# Interface edits in a minibinder for bacterial dihydrofolate reductase

Target, bacterial dihydrofolate reductase: MRLSIVVAASENNVIGSSGGIPWRLRDDQLFFKNLTLNHCILMGRKTHESIGRLLPGRTTIILSQREAYSVPGAHVAYDLNAAEEIALALGEEELFVVGGEGIYALALPHAQRLYLTRVHTHIEGDVSLPAPLNLAEANFRCLKSEPHEKDERNEYAYTFETWERHQKD

Starting binder: MESVEDLIEEIVMYFAMNGQPAQEAYNLMEKIAASGQEEILRRIDDMLYSGKIPPEEAEEILKRIVREIEEQQ

Co-folded model of the target and the binder:
């Protein structure tokens, strides 16, 4: 089973702010939906509570160490290993980590693939990807890079990047 | 053409990304869809992602539309 991260980040690795996400990117939302449909998704409790509903067509696993925490229709896992075991038992081939900041930090050392939407702007924000985010130094190889221009529904130019962890020989 | 479920997800994710709980908006949008008025959801999606309205204004529009639907029932 592959553990994959899905995230959008600015040139300075900001993924959010206390006021929310600092950009409007409709095609990134479509990319996220199309990528994760029919898969298990892993998120933190705060991320689930922000969305307020289970996303249709996905199997949601929520990472929480809070005792007696439950969400009807979702799985709750105490840690990353338990989340992976749940996904495996369901026959999952690719488990998508979808946030937030703390969950990305837990998953990044173990992730085989990173679906990174690079937002081509510098943004002031207080939620960032784990440092250091030098994917080449972290043994990732870029498989795909698809640049897109800004338009009426996409506030900034962006690039869909697919990174894969290099296997040791 | 996007399905009604796709429009609802895009709007819900926009609310969540802006730090606004999306549960009430989701419930309102399901009522609008059940009434057959999904074109309203396409217009709201367009206005949100083009930056013409913020999520709280979109939610007030949704509330007014549902009230009108329920008063005509």
């Amino acid at each position: 089973m592959r553990l994959s991260i899905v995230v959008a980040a600015s040139e300075n690795n900001v993924i959010g702010s206390s006021g929310g996400i600092p950009w409007r990117l409709r095609d990134d939302q479509l990319f996220f939906k199309n990528l994760t449909l029919n898969h298990c998704i892993l998120m933190g409790r705060k991320t689930h509570e922000s969305i307020g509903r289970l996303l249709p067509g996905r199997t949601t696993i929520i990472l929480s160490q809070r005792e007696a925490y439950s969400v009807p229709g979702a799985h709750v896992a105490y840690d990353l290993n338990a989340a992976e075991e749940i996904a495996l038992a369901l026959g999952e081939e690719e488990l998508f980590v979808v946030g937030g900041e703390g969950i990305y930090a837990l998953a990044l050392p173990h992730a085989q693939r990173l679906y990174l939407t690079r937002v081509h702007t510098h943004i002031e924000g207080d939620v960032s990807l784990p440092a250091p985010l030098n994917l080449a130094e972290a043994n990732f190889r870029c498989l795909k890079s698809e640049p897109h221009e800004k338009d009426e529904r996409n506030e900034y130019a962006y690039t869909f990047e697919t990174w894969e962890r290099h296997q040791k020989d | 053409m996007e399905s009604v479920e796709d429009l609802i997800e895009e709007i819900v994710m926009y609310f969540a990304m802006n730090g606004q709980p999306a549960q009430e908006a989701y419930n309102l949008m399901e009522k609008i869809a059940a009434s057959g008025q999904e074109e309203i959801l396409r217009r709201i999606d367009d206005m949100l992602y083009s930056g013409k309205i913020p999520p709280e204004e979109a939610e007030e529009i949704l509330k007014r539309i549902v009230r009108e639907i329920e008063e005509q029932q």

All structures and binding outcomes here are computed predictions, and none comes from an experiment.

## The first two binder helices

The first variant combines Glu2→Asp, Met13→Glu and Tyr26→Met, and the net result is far poorer predicted binding than the starting design, which is the initial reference. In that design, binder Glu2 forms a salt bridge with target Arg26, Met13 rests against target Ile51 and Leu55, and Tyr26 lies against target Arg53. The variant cannot be placed reliably on the target. A carboxylate beside two aliphatic side chains is a plausible liability, although the edits cannot be separated.

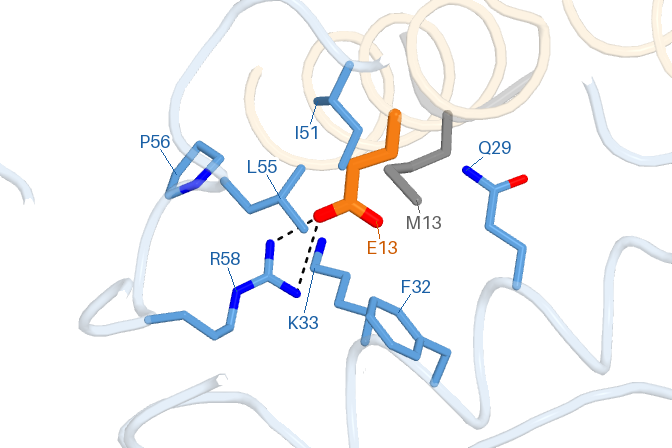
Met13→Glu, with the old side chain in gray, the new one in orange, and target residues including Ile51 and Leu55 in blue. Dashes in these pictures mark polar contacts in a single prediction; only those that persist from model to model count as bonds in the text.

Leu7→Ile, Glu9→Asp and Asn27→Arg together amount to a downgrade in predicted binding. In the reference, binder Glu9 contacts target Lys33 and pairs with target Arg58, while Leu7 and Asn27 only graze target Arg26 and Arg53, respectively. No dependable complex emerges for the variant. The shorter aspartate may fail to reach its partner, and the new arginine may be repelled by target Arg53.

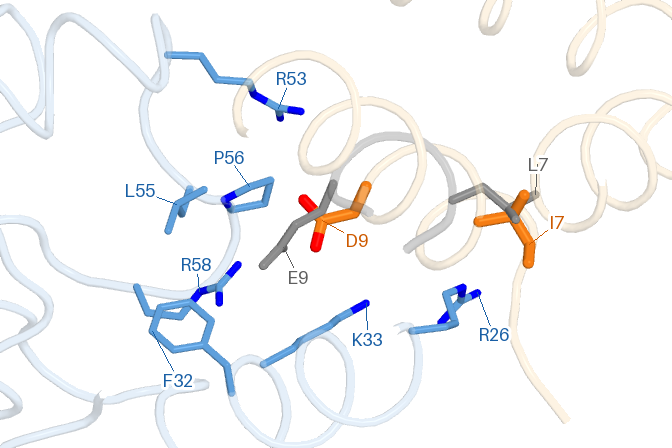
Glu9→Asp and Leu7→Ile, with target residues including Arg26, Lys33 and Arg58.

## Around target Arg26 and Arg153

With Glu2→Ile alone, predicted affinity worsens. The edit removes the charge that pairs this binder loop position with target Arg26, and the binder's placement becomes uncertain. That salt bridge appears to help hold the starting design in position.

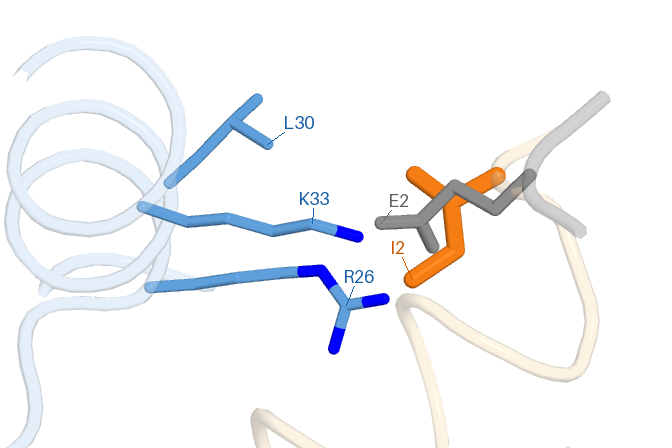
Glu2→Ile, with target Arg26, Leu30 and Lys33.

According to the prediction, Ser50→Thr in helix 3 makes the binder better at holding the target. The serine touches target Glu152 and makes a backbone hydrogen bond to target Arg24, whereas threonine keeps only the Glu152 contact. Elsewhere, binder Gly19 gains a main-chain hydrogen bond with target Gly19, binder Gln23 meets target Gly52, and binder Glu10 loses its salt bridge to target Arg26. The local contacts do not explain the gain, which may reflect a small shift in how the binder sits. This variant becomes the reference.

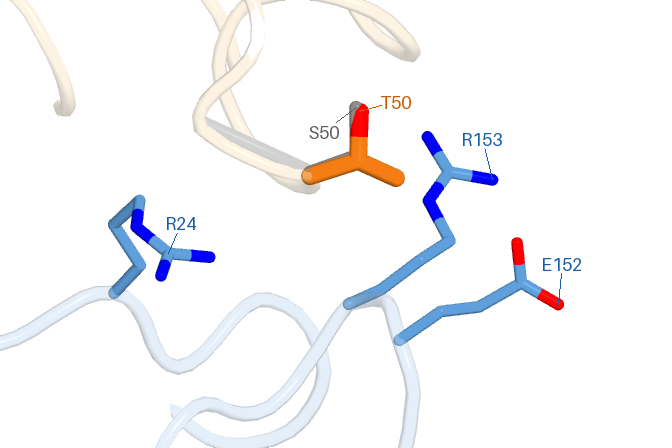
Binder Ser50→Thr, with target Arg24, Glu152 and Arg153.

With Leu7→Arg in helix 1, the modelled binder plausibly binds worse. Leucine only brushes target Arg26, while arginine brings a second positive charge close to it. Binder Glu10 regains its bridge to that residue but leaves target Gln29, and binder Asp45 no longer lies against target Arg26. Charge repulsion is the likely cost, and the edit is dropped.

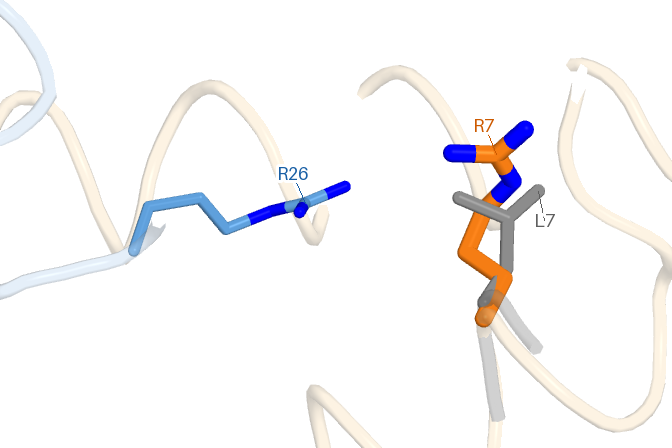
Leu7→Arg, with target Arg26.

The net effect of Asp45→His is about the same predicted binding. The aspartate in helix 3 forms salt bridges with target Arg26 and Arg153, both of which histidine hardly reaches. Binder Glu10 recovers its bridge to target Arg26, which may offset the loss. Even a well-paired surface charge can thus be dispensable. The reference is unchanged.

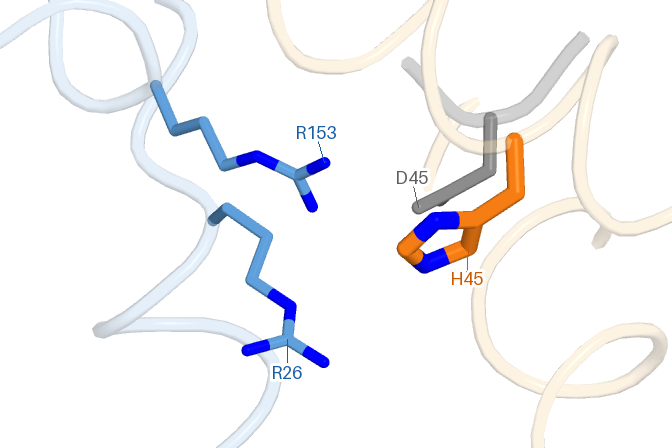
Asp45→His, with target Arg26 and Arg153.

Glu2→Val, Glu10→Lys and Asp45→Ser together represent a large downgrade in predicted binding. All three original acids contact target Arg26 in the reference, and the variant has no well-defined bound arrangement. Removing them while adding a lysine probably turns a complementary surface into a repulsive one, although no single edit can be blamed.

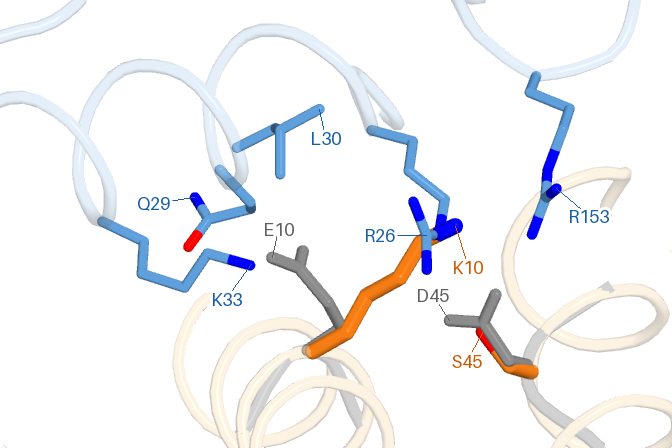
Glu10→Lys and Asp45→Ser, overlaid on the reference pose, with target residues including Arg26, Lys33 and Arg153.

## The target loops at Gly52 and Ile21 to Arg24

For Gln23→Trp in helix 2, computed affinity falls. Both side chains lie against target Gly52, so the larger ring finds no new partner. Binder Glu10 trades its contact with target Gln29 for a bridge to target Arg26, and binder Asp45 loses its packing against that arginine. These changes offer no clear explanation, and Gln23 stays.

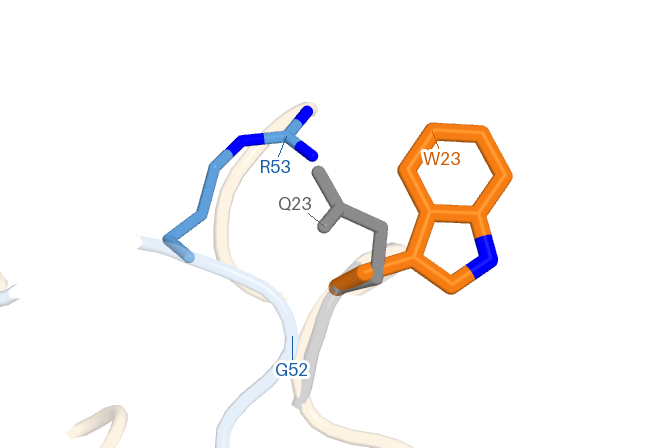
Binder Gln23→Trp, with target Gly52 and Arg53.

The prediction is that Glu2→Ile, Met17→Gln and Asp45→His make the binder far better at holding the target. In helix 1, Gln17 preserves methionine's packing and main-chain hydrogen bond with target Ile21, and replaces a simple contact with target Gln29 by a hydrogen bond. Binder Ile2 and His45 give up the salt bridges of the acids they replace, but Glu10 now pairs with target Arg26. Binder Val12 and Ala16 also gain contacts with target Ile51 and Ser50, respectively.

Glutamine has roughly methionine's reach and ends in an amide that suits a polar neighbour. It is a plausible contributor, since neither companion edit helps alone, but no variant isolates it, and the lone Glu2→Ile edit was made on an earlier reference. All three edits carry forward in the new reference.

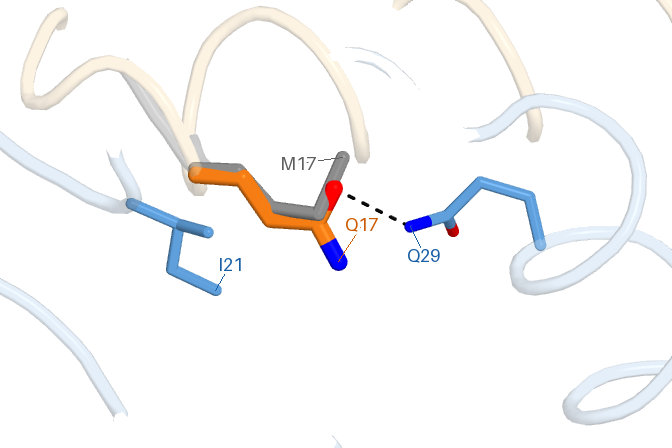
Met17→Gln, with target Ile21 and Gln29.

With Leu48→Ala in helix 3, the binder is expected to bind less well. Either residue makes only marginal contact with target Arg24, yet packing is lost between binder Asp6 and target Lys33, binder Tyr14 and target Arg24, and binder Ala16 and target Ser50. The leucine, which is retained, may help position helix 1 from within the fold.

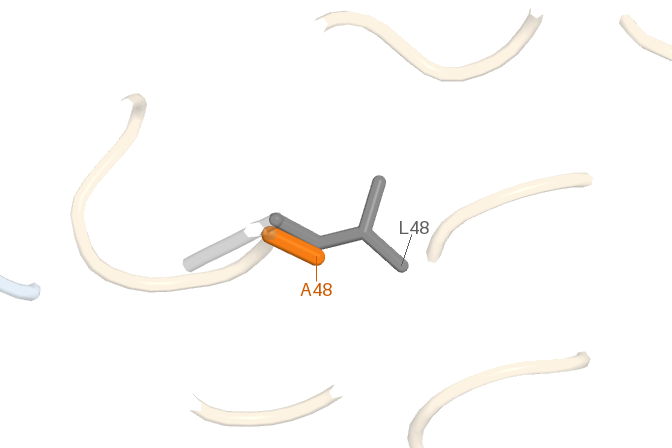
Leu48→Ala, with no target residue near enough to be drawn.

The overall result of Glu9→Ile, Asn18→Lys and Pro21→Ala is much poorer predicted binding. In the reference, binder Glu9 lies against target Lys33 and Leu55 and bridges to target Arg58. Binder Asn18 skims the target loop from Gly19 to Ile21, and Pro21 grazes target Ser50. The variant has no reliable placement, so the missing acid, the added positive charge and a more flexible loop all remain possible causes.

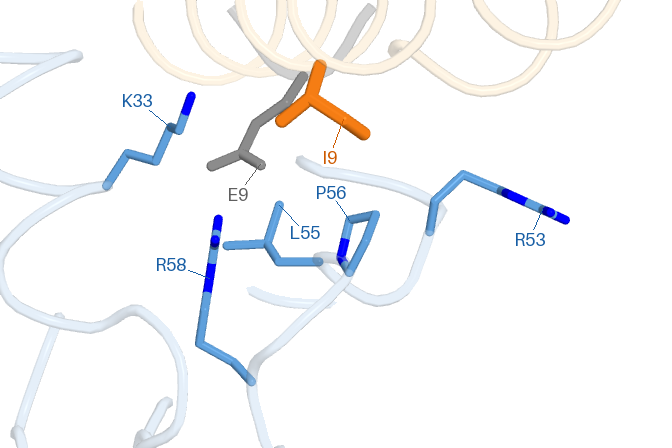
Glu9→Ile, with target residues including Lys33, Leu55 and Arg58.

Asn18→His, Ala22→Gly and Tyr26→Ser together count as an upgrade in predicted binding. Binder His18 hydrogen-bonds to the backbone of target Trp23, where asparagine made only glancing contact with the loop. Gly22 keeps the main-chain hydrogen bond with target Ser50. Ser26 replaces tyrosine's packing against target Arg53 with a hydrogen bond, and binder Glu30 gains a salt bridge to that arginine, perhaps because the smaller side chain leaves room. Target Gln29 now touches binder Met13 and loses contact with Tyr49. The new polar contacts may account for the gain, but the credit belongs to the set, which becomes the reference.

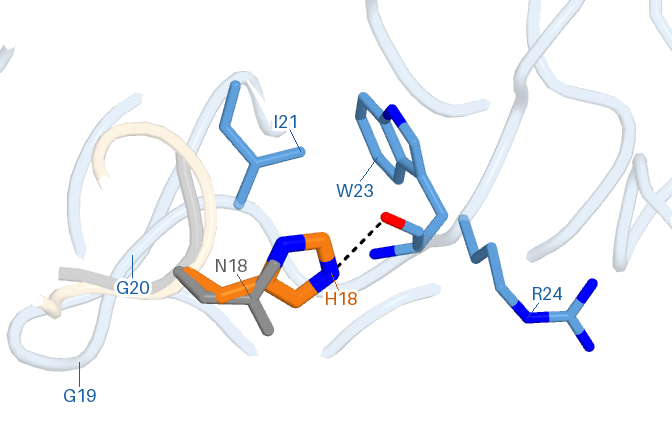
Asn18→His, with target Gly19, Gly20, Ile21, Trp23 and Arg24.

With Tyr14→Gln in helix 1, modelled affinity declines. Tyrosine rests against target Arg24, whereas glutamine hydrogen-bonds to the backbone of target Trp23. Binder His18 loses its own bond to that backbone, and Ala16 loses contact with target Ser50. The edit appears to exchange one hydrogen bond for another while sacrificing aromatic packing, and it is not kept.

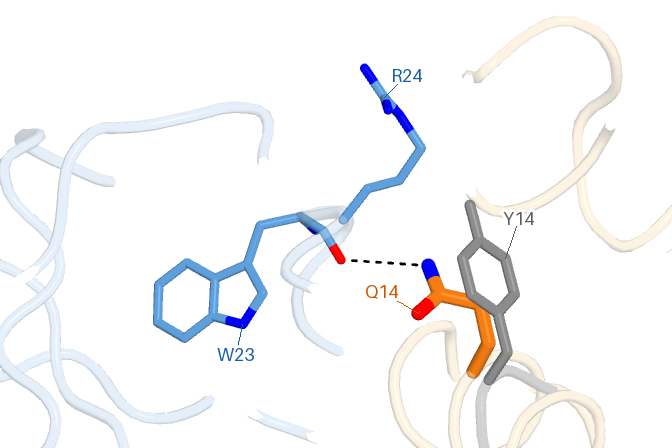
Tyr14→Gln, with target Trp23 and Arg24.

## The surface around target Ile51 and Leu55

By prediction, Met13→His, Tyr49→Ala and Gly51→Glu leave the binder far worse at holding the target. In the reference, binder Met13 sits among target Gln29, Ile51 and Leu55. Binder Tyr49 lies against target Arg26 and makes a backbone hydrogen bond to target Arg24, which binder Gly51 only skims. No trustworthy complex is obtained for the variant. A polar ring on the aliphatic patch and the loss of a large aromatic side chain could both contribute.

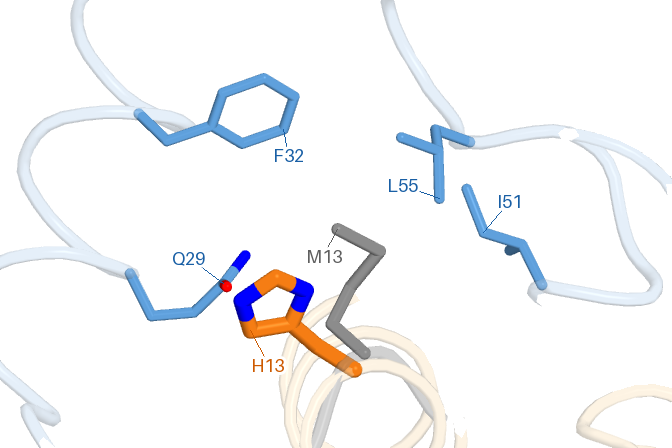
Met13→His, overlaid on the reference pose, with target Gln29, Phe32, Ile51 and Leu55.

With Met13→Leu, Phe15→Leu and Ile61→Met in place, the modelled binder plausibly binds more weakly. Leu13 keeps the contacts with target Ile51 and Leu55 but exchanges target Gln29 for Phe32, while binder Tyr49 gains a hydrogen bond to target Gln29. Binder positions 15 and 61 have no persistent target contact before or after. The contacts do not explain the decline, which could arise from leucine's branched shape or from packing within the binder.

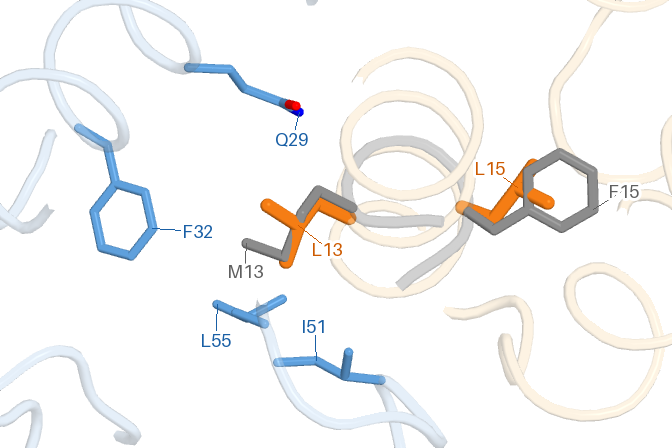
Met13→Leu and Phe15→Leu, with target Gln29, Phe32, Ile51 and Leu55.

The outcome of Met13→Lys alone is far poorer predicted binding. Methionine covers target Ile51 and Leu55, whereas the lysine variant cannot be positioned with confidence. Both side chains are long and flexible, so the likely penalty is burial of a charge against a nonpolar surface. This reading also fits the variants carrying glutamate or polar histidine here, although those contain other edits.

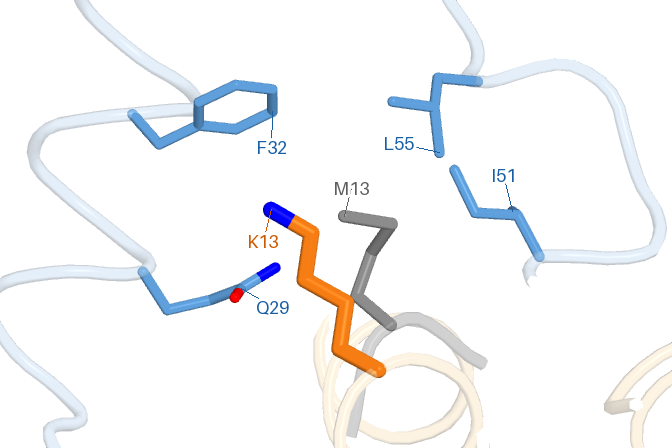
Met13→Lys, with target Gln29, Phe32, Ile51 and Leu55.

Val12→Ser, Met13→Leu and Ser35→Gly add up to a large downgrade in computed binding. Binder Val12 nestles against target Ile51 and Arg53, which serine scarcely reaches. Leu13 retains target Gln29 and Ile51 but loses Leu55, and binder Glu10 loses its bridge to target Lys33. New packing by binder Ser26 and Tyr49 evidently does not compensate. Thinner hydrophobic coverage is a reasonable explanation, although Gly35, which has no steady partner on the target, might also destabilize helix 2.

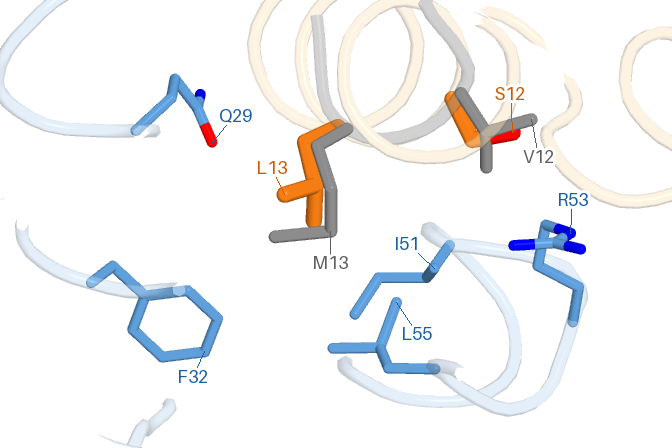
Met13→Leu and Val12→Ser, with target residues including Ile51, Arg53 and Leu55.

For Asp6→Thr, Ala16→Glu and Pro21→Lys, predicted affinity drops sharply. In the reference, binder Asp6 pairs with target Lys33, Ala16 fits against target Ser50 and Ile51, and Pro21 lightly touches target Ser50. The variant's binding mode is unresolved. Glutamate may be too large and too polar for the alanine's site, but the lost salt bridge and altered loop are also candidates. The reference stands.

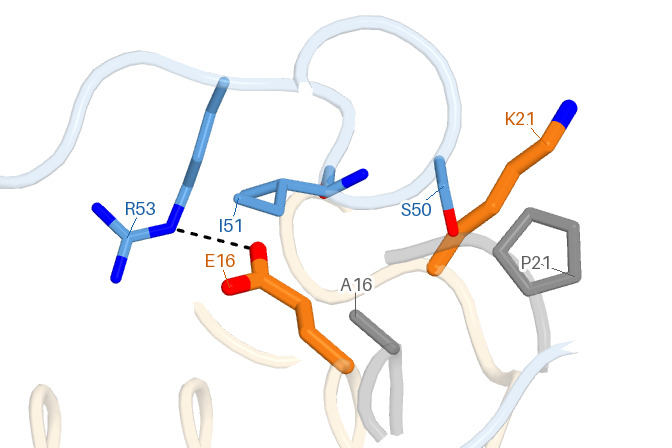
Ala16→Glu and Pro21→Lys, with target Ser50, Ile51 and Arg53.

## The interface as a whole

The best design carries Glu2→Ile, Met17→Gln, Asn18→His, Ala22→Gly, Tyr26→Ser, Asp45→His and Ser50→Thr. It is predicted to bind far better than the starting design, with a confidently modelled interface.

Final binder: MISVEDLIEEIVMYFAQHGQPGQEASNLMEKIAASGQEEILRRIHDMLYTGKIPPEEAEEILKRIVREIEEQQ

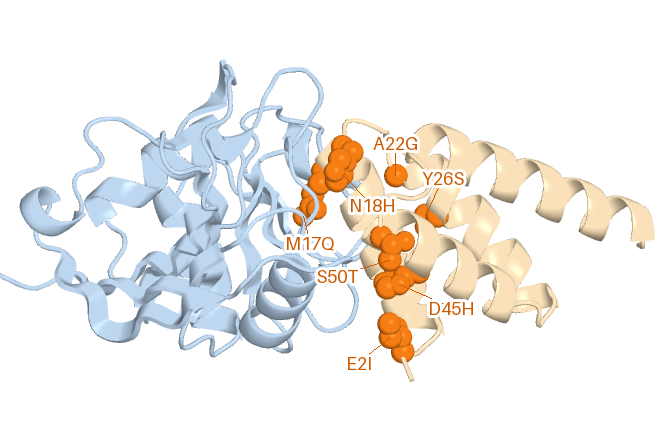
The final complex, with the target in pale blue, the binder in pale orange, and side chains that differ from the start as orange spheres.

The predictions favor a nonpolar centre on helix 1, where binder Val12, Met13 and Ala16 cover target Ile51 and the methionine extends to target Leu55. The evidence is most direct at position 13. Around this centre they favor acids facing the target's basic residues, with binder Asp6, Glu9 and Glu10 engaging target Lys33, Arg58 and Arg26. The acids at binder positions 2 and 45 are dispensable in a design where Glu10 pairs with target Arg26, although losing Glu2 alone harms the starting design.

Along the target loops and at target Gln29, the favored side chains are polar. Binder Gln17, His18 and Ser26 hydrogen-bond to target Gln29, the Trp23 backbone and Arg53, respectively, though each is supported only as part of a combination. Single edits favor threonine at binder position 50, aromatic Tyr14 against target Arg24, and the bulk of Leu48 behind the interface.

The predictions disfavor a charge at binder position 13, added positive charge near target Arg26, and tryptophan at binder position 23. Less directly, they argue against polar replacements at binder positions 12 and 16 and against stripping acids from the contact face of helix 1.